Researcher: The target is the Peptidase M15C domain-containing protein from Campylobacter: MTLGQNQEKFTQDLVQILNYLIDNGYTIRLGEVERTQAQQYLYIKEGKSKTYNSMHLKRCAADLHIFKGGEWLQSKTQLQSIGDYWESLDKNNKWGGNFKNFIDTPHFERQC

The starting antibody Fv, with heavy (HC) and light (LC) chains each numbered sequentially, is: VH: QITLKESGPTLVKPTQTLTLTCTVSGFSLTSNFVHWIRQPPGKALEWLGVILWNGKARYNAAFMSRLTITKDNSKNQVVLTMNNMDPVDTATYYCARQAINRMYIDYWGQGTLVTVSS VL: DIQMTQSPSSLSASVGDRVTITCKASQDIFDFLAWYQQKPGKAPKLLIYDATKLQTGVPDRFSGSGYGTDFTFTISSLQPEDIATYFCQQYLEFPFTFGQGTKLEIK

Modeller: All structures and binding changes here are computed by a model that assesses predicted interfaces, and none is measured.

Researcher: Could HC N101Y give the binder a tighter hold on the target?

Modeller: No, the predicted hold is looser. The asparagine in CDR-H3 only brushes target Y20, N24 and Y85, and with tyrosine there is no reliable pose. The ring may be too bulky here, but that is an inference. The start remains the parent sequence.

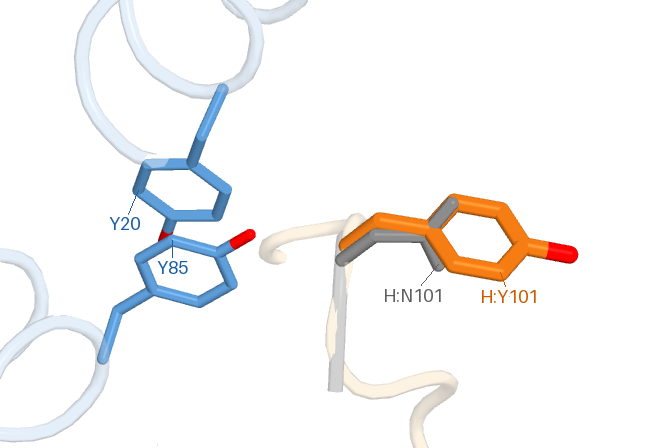
HC N101Y near target Y20 and Y85, with the old side chain gray, the new one orange and target residues blue. These views use one predicted model apiece and draw its polar contacts as dashes; only those that persist from model to model count as bonds in the text.

Researcher: Does LC L92F cost us anything in binding?

Modeller: No, it is predicted to gain binding. Leucine in CDR-L3 hardly reaches target T77 and Q78, whereas phenylalanine rests against Q78. The larger, flat side chain probably fills a gap beside this helix. The edit joins the parent sequence.

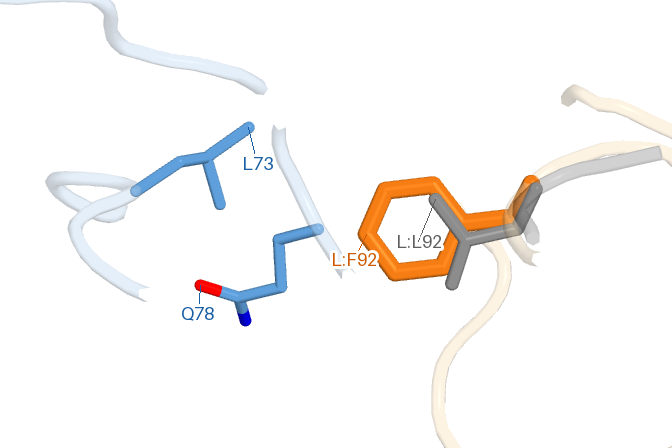
LC L92F with target L73 and Q78.

Researcher: Does LC F94R favour binding or disfavour it?

Modeller: It favours binding in the model, and is carried forward. Phenylalanine in CDR-L3 lies against target Q80, while arginine meets S81 and forms a salt bridge with D84. Elsewhere, HC K56 pairs with target E87 and LC E93 reaches Q78, though HC I100 leaves S88. A positive charge plausibly suits this acidic helix face.

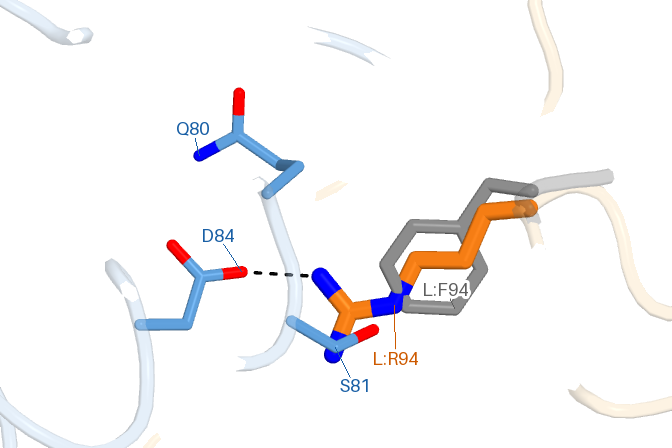
LC F94R with target Q80, S81 and D84.

Researcher: Summarise the binding consequence of the LC R94D mutant.

Modeller: Reduced binding is predicted, so arginine stays. Aspartate gives up the packing against target S81 and the bridge to D84, and merely grazes T77 and Q80. A new contact between LC F30 and target G69 does not compensate. This supports the idea that charge matters near D84.

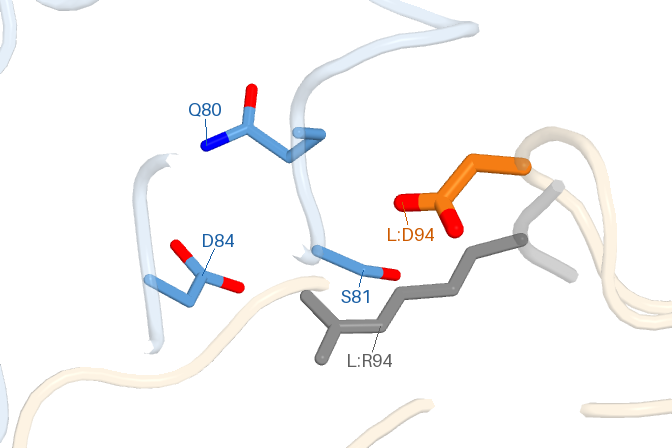
LC R94D with target Q80, S81 and D84.

Researcher: Is complex formation favoured or disfavoured by LC F30L?

Modeller: Strongly disfavoured, by the prediction. Phenylalanine in CDR-L1 lies across target loop residues K68, E71 and L73, and the leucine mutant cannot be placed with confidence. Leucine is also hydrophobic, so the ring's breadth and flatness may be what this loop needs. Phenylalanine stays.

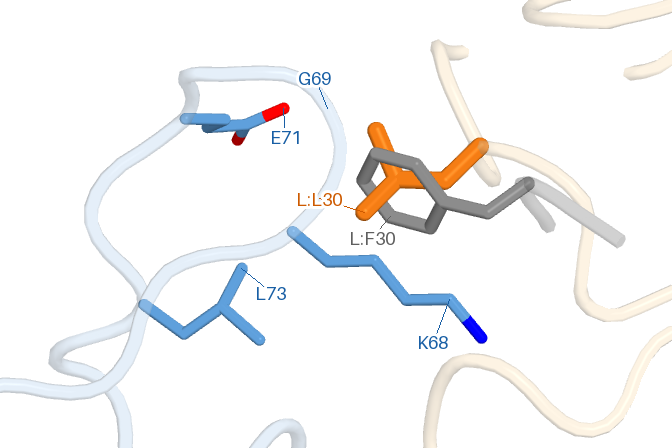
LC F30L with target K68, G69, E71 and L73.

Researcher: Could HC I100L tighten the hold?

Modeller: No, the modelled hold stays similar. Both isomers sit against target Y85 from CDR-H3, suggesting that this hydrophobic contact tolerates either branching pattern. The parent sequence keeps isoleucine.

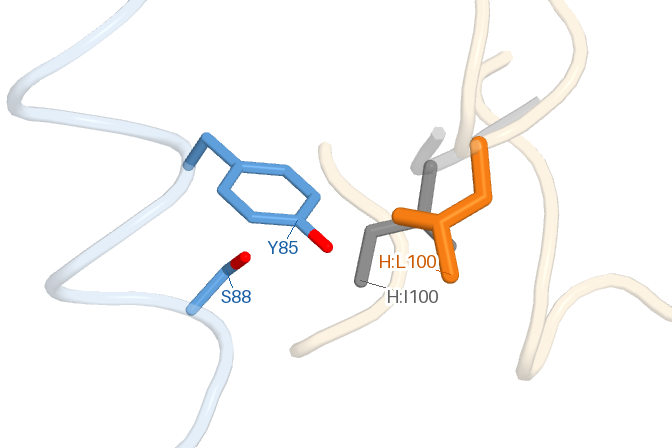
HC I100L with target Y85 and S88.

Researcher: Is there a binding cost to HC F33Y?

Modeller: No, computed binding improves, and tyrosine enters the parent sequence. Phenylalanine in CDR-H1 packs against target S88, yet tyrosine only skims D84, Y85 and S88. Its hydroxyl might suit these polar surroundings, but the contacts do not explain the gain.

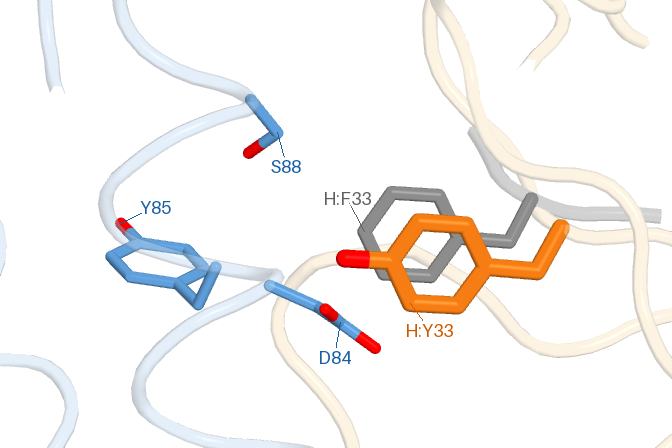
HC F33Y with target D84, Y85 and S88.

Researcher: Does LC F32D work for binding or against it?

Modeller: Against it, in the prediction. The CDR-L1 phenylalanine packs against target Y26 and K68, and aspartate trades that for a salt bridge to K68. HC I100 also regains target S88, and LC R94 hydrogen-bonds to S81. The ring seems worth more than these additions, perhaps because LC D31 already offers K68 a charged partner. The edit is dropped.

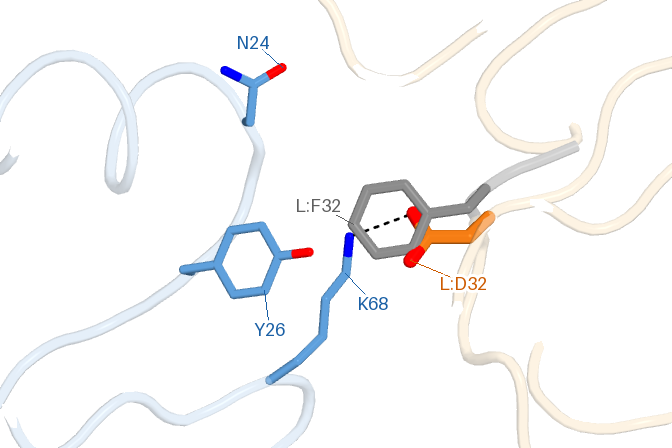
LC F32D with target N24, Y26 and K68.

Researcher: Sum up what LC F30Y does to binding.

Modeller: Predicted binding is essentially unaltered. Tyrosine preserves the packing against target K68, E71 and L73 and adds a hydrogen bond to E71. Taken with the leucine mutant, this suggests that the ring matters and the hydroxyl adds little. The parent sequence retains phenylalanine.

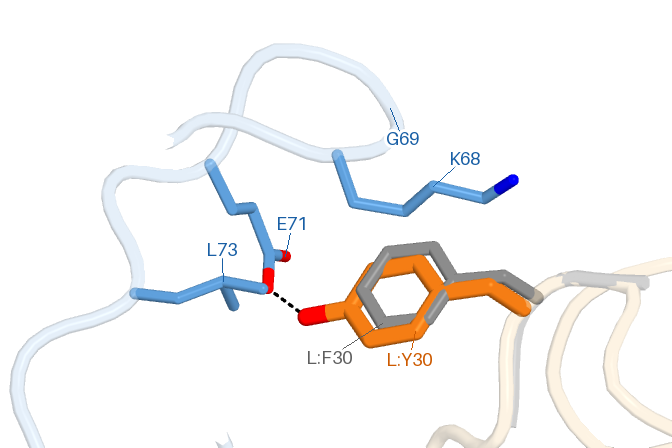
LC F30Y with target K68, G69, E71 and L73.

Researcher: Is complex formation favoured or disfavoured by HC R58S?

Modeller: Disfavoured in the model. Arginine in CDR-H2 forms a salt bridge with target D84, while the short, neutral serine just brushes Q80. HC Y33 now packs against D84 and hydrogen-bonds to its backbone, and HC I100 reaches target S88, but these apparently cannot replace the charge pair. Arginine stays.

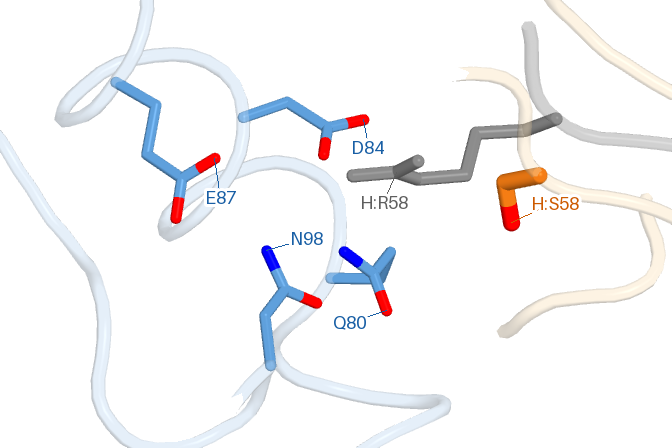
HC R58S with target Q80, D84, E87 and N98.

Researcher: Could HC N101G give a tighter hold?

Modeller: No, a much looser hold is predicted, and the edit is set aside. Asparagine's faint contacts with target Y20, N24 and Y85 give way to an uncertain pose, and they hardly explain so large a loss. Since both tyrosine and glycine fare worse, asparagine may help shape CDR-H3, which glycine could make too flexible.

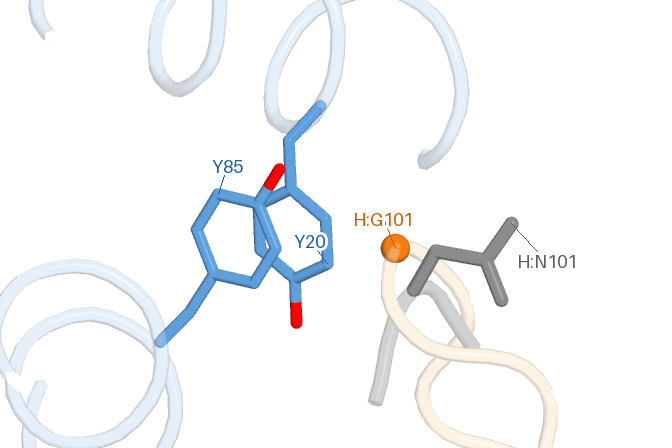
HC N101G with target Y20 and Y85.

Researcher: Does HC L52D cost us any binding?

Modeller: No cost is predicted, and binding holds. Leucine in CDR-H2 rests on target D84, whereas aspartate hydrogen-bonds to S88. HC W53 gains packing with target Y85, HC R58 does so with D84, and HC N54 bonds to the S88 backbone. HC K56 also loses its closeness to the like-charged target K94. These changes may just offset the price of adding an acid beside an acidic helix. Leucine is kept.

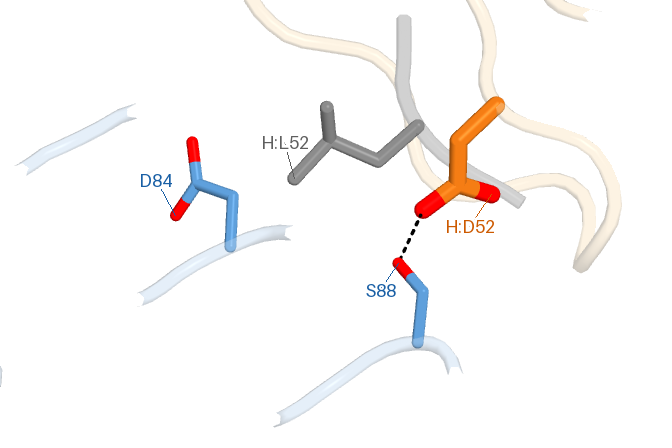
HC L52D with target D84 and S88.

Researcher: Does HC W53Y favour binding or disfavour it?

Modeller: Neither, it seems from the prediction. Tryptophan in CDR-H2 covers target E87, S88 and D90 and hydrogen-bonds to the E87 backbone. Tyrosine loses D90, keeps the rest and adds a bond to the S88 backbone. The exchange looks roughly even, and the parent sequence is unchanged.

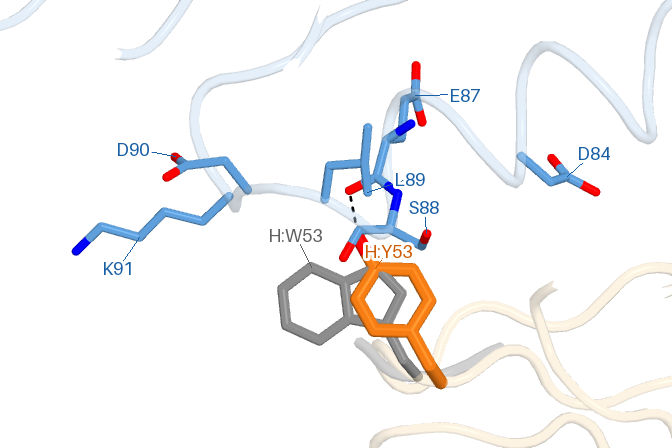
HC W53Y with target D84, E87, S88, L89, D90 and K91.

Researcher: Summarise the binding consequence of LC E93D.

Modeller: Modelled binding is reduced, so glutamate stays in CDR-L3. Both acids pack against target T77 and Q78, and aspartate adds hydrogen bonds to T77 and the Q78 backbone. LC R94 also gains packing with target Q80 and a bond to S81. The contacts do not account for the loss, though new hydrogen bonds need not repay the cost of taking a charge away from water.

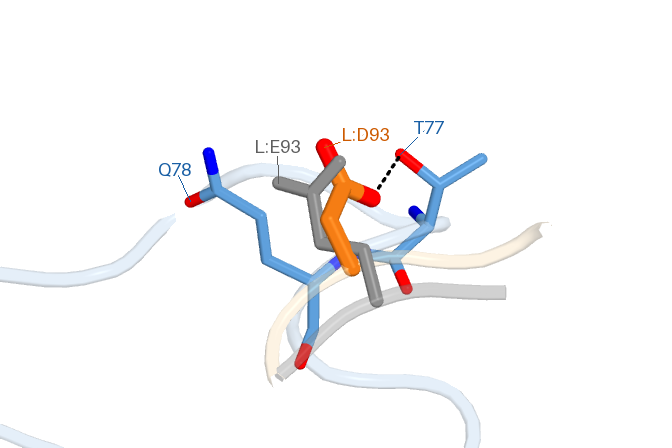
LC E93D with target T77 and Q78.

Researcher: Is forming the complex favoured or disfavoured by HC Y33L?

Modeller: Disfavoured, as computed. Tyrosine's light touch on target D84, Y85 and S88 disappears, as leucine makes no lasting contact, and LC E93 slips off target Q78. An aromatic ring may be needed to reach the helix or support neighbouring loops. Tyrosine is retained.

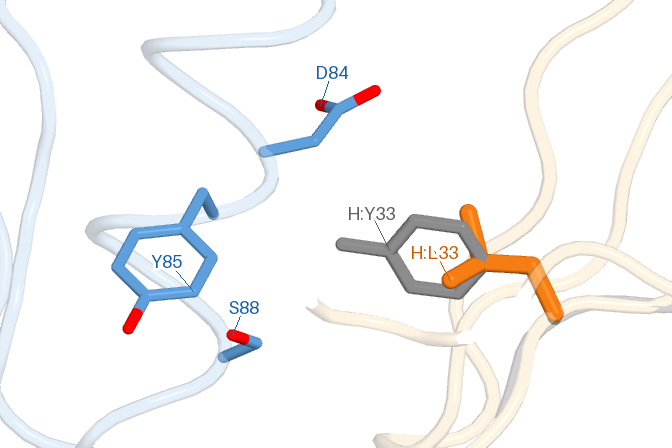
HC Y33L with target D84, Y85 and S88.

Researcher: Could LC D28P make the binder hold on more tightly?

Modeller: No, the expected hold is similar. Aspartate in CDR-L1 sits near the like-charged target E71, and proline removes that pairing without making a stable contact. The repulsion may be weak, or proline may carry its own cost. Aspartate stays.

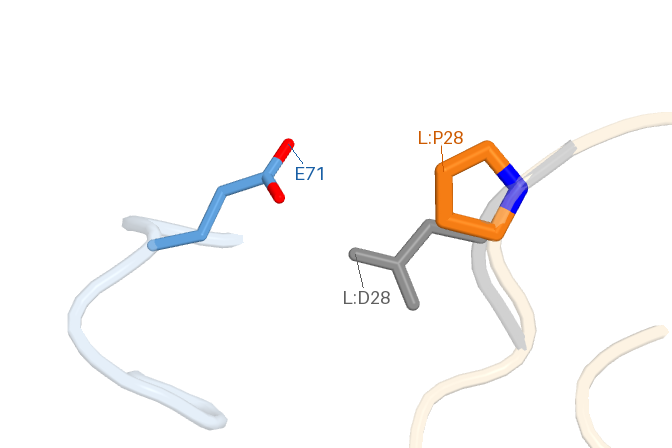
LC D28P with target E71.

Researcher: Does HC W53S cost us anything in binding?

Modeller: No, it gains predicted binding and joins the parent sequence. Tryptophan's packing against target E87, S88 and D90 goes, along with its bond to the E87 backbone, and serine only grazes S88. The contacts do not explain the gain. Since tyrosine matches tryptophan, either bulky ring may pay a penalty against this polar, acidic patch that serine avoids.

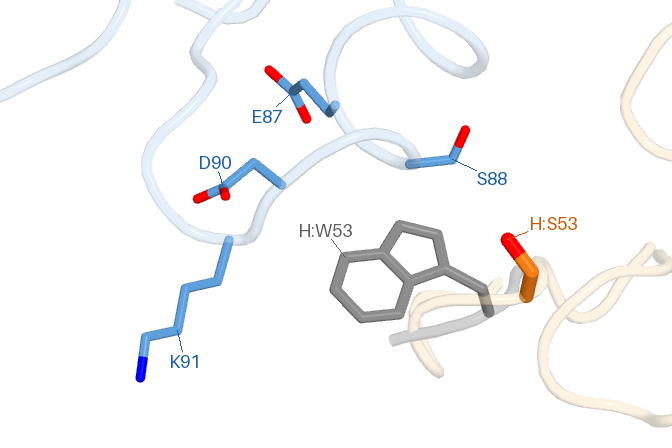
HC W53S with target E87, S88, D90 and K91.

Researcher: Which design is best overall?

Modeller: The mutant carrying HC F33Y/W53S and LC L92F/F94R, which has a confidently modelled interface and far better predicted binding than the start. Its sequence is: VH: QITLKESGPTLVKPTQTLTLTCTVSGFSLTSNYVHWIRQPPGKALEWLGVILSNGKARYNAAFMSRLTITKDNSKNQVVLTMNNMDPVDTATYYCARQAINRMYIDYWGQGTLVTVSS VL: DIQMTQSPSSLSASVGDRVTITCKASQDIFDFLAWYQQKPGKAPKLLIYDATKLQTGVPDRFSGSGYGTDFTFTISSLQPEDIATYFCQQYFERPFTFGQGTKLEIK

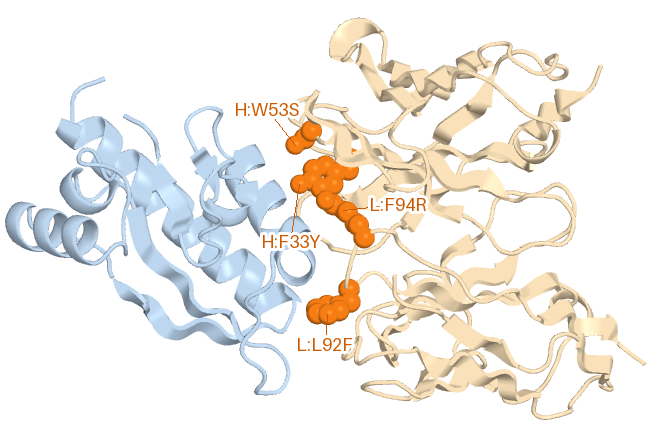
The whole final complex, with the target pale blue, the binder pale orange and the side chains of HC F33Y/W53S and LC L92F/F94R as orange spheres.

Researcher: What does this target want from a binder?

Modeller: The predictions favour positive charges along its acidic helix, with HC R58 and LC R94 pairing with target D84, and HC K56 with E87. They also favour aromatic rings on the light chain: LC F30 across target K68, E71 and L73, LC F32 against Y26 and K68, and LC F92 against L73 and Q78. Around these, LC D31 pairs with target K68, LC E93 meets T77 and Q78, and the hydrophobic HC I100 and HC M103 cover Y85 and Y26 respectively.

Among the residues tried, the model prefers tyrosine at HC 33, a small serine at HC 53 and asparagine at HC 101, whose backbone hydrogen-bonds to target N24 in the final design. It disfavours removing either arginine or the CDR-L1 rings, shortening LC E93, placing leucine at HC 33, or putting glycine or tyrosine at HC 101. Extra hydrogen bonds alone are a poor guide to better predicted binding here.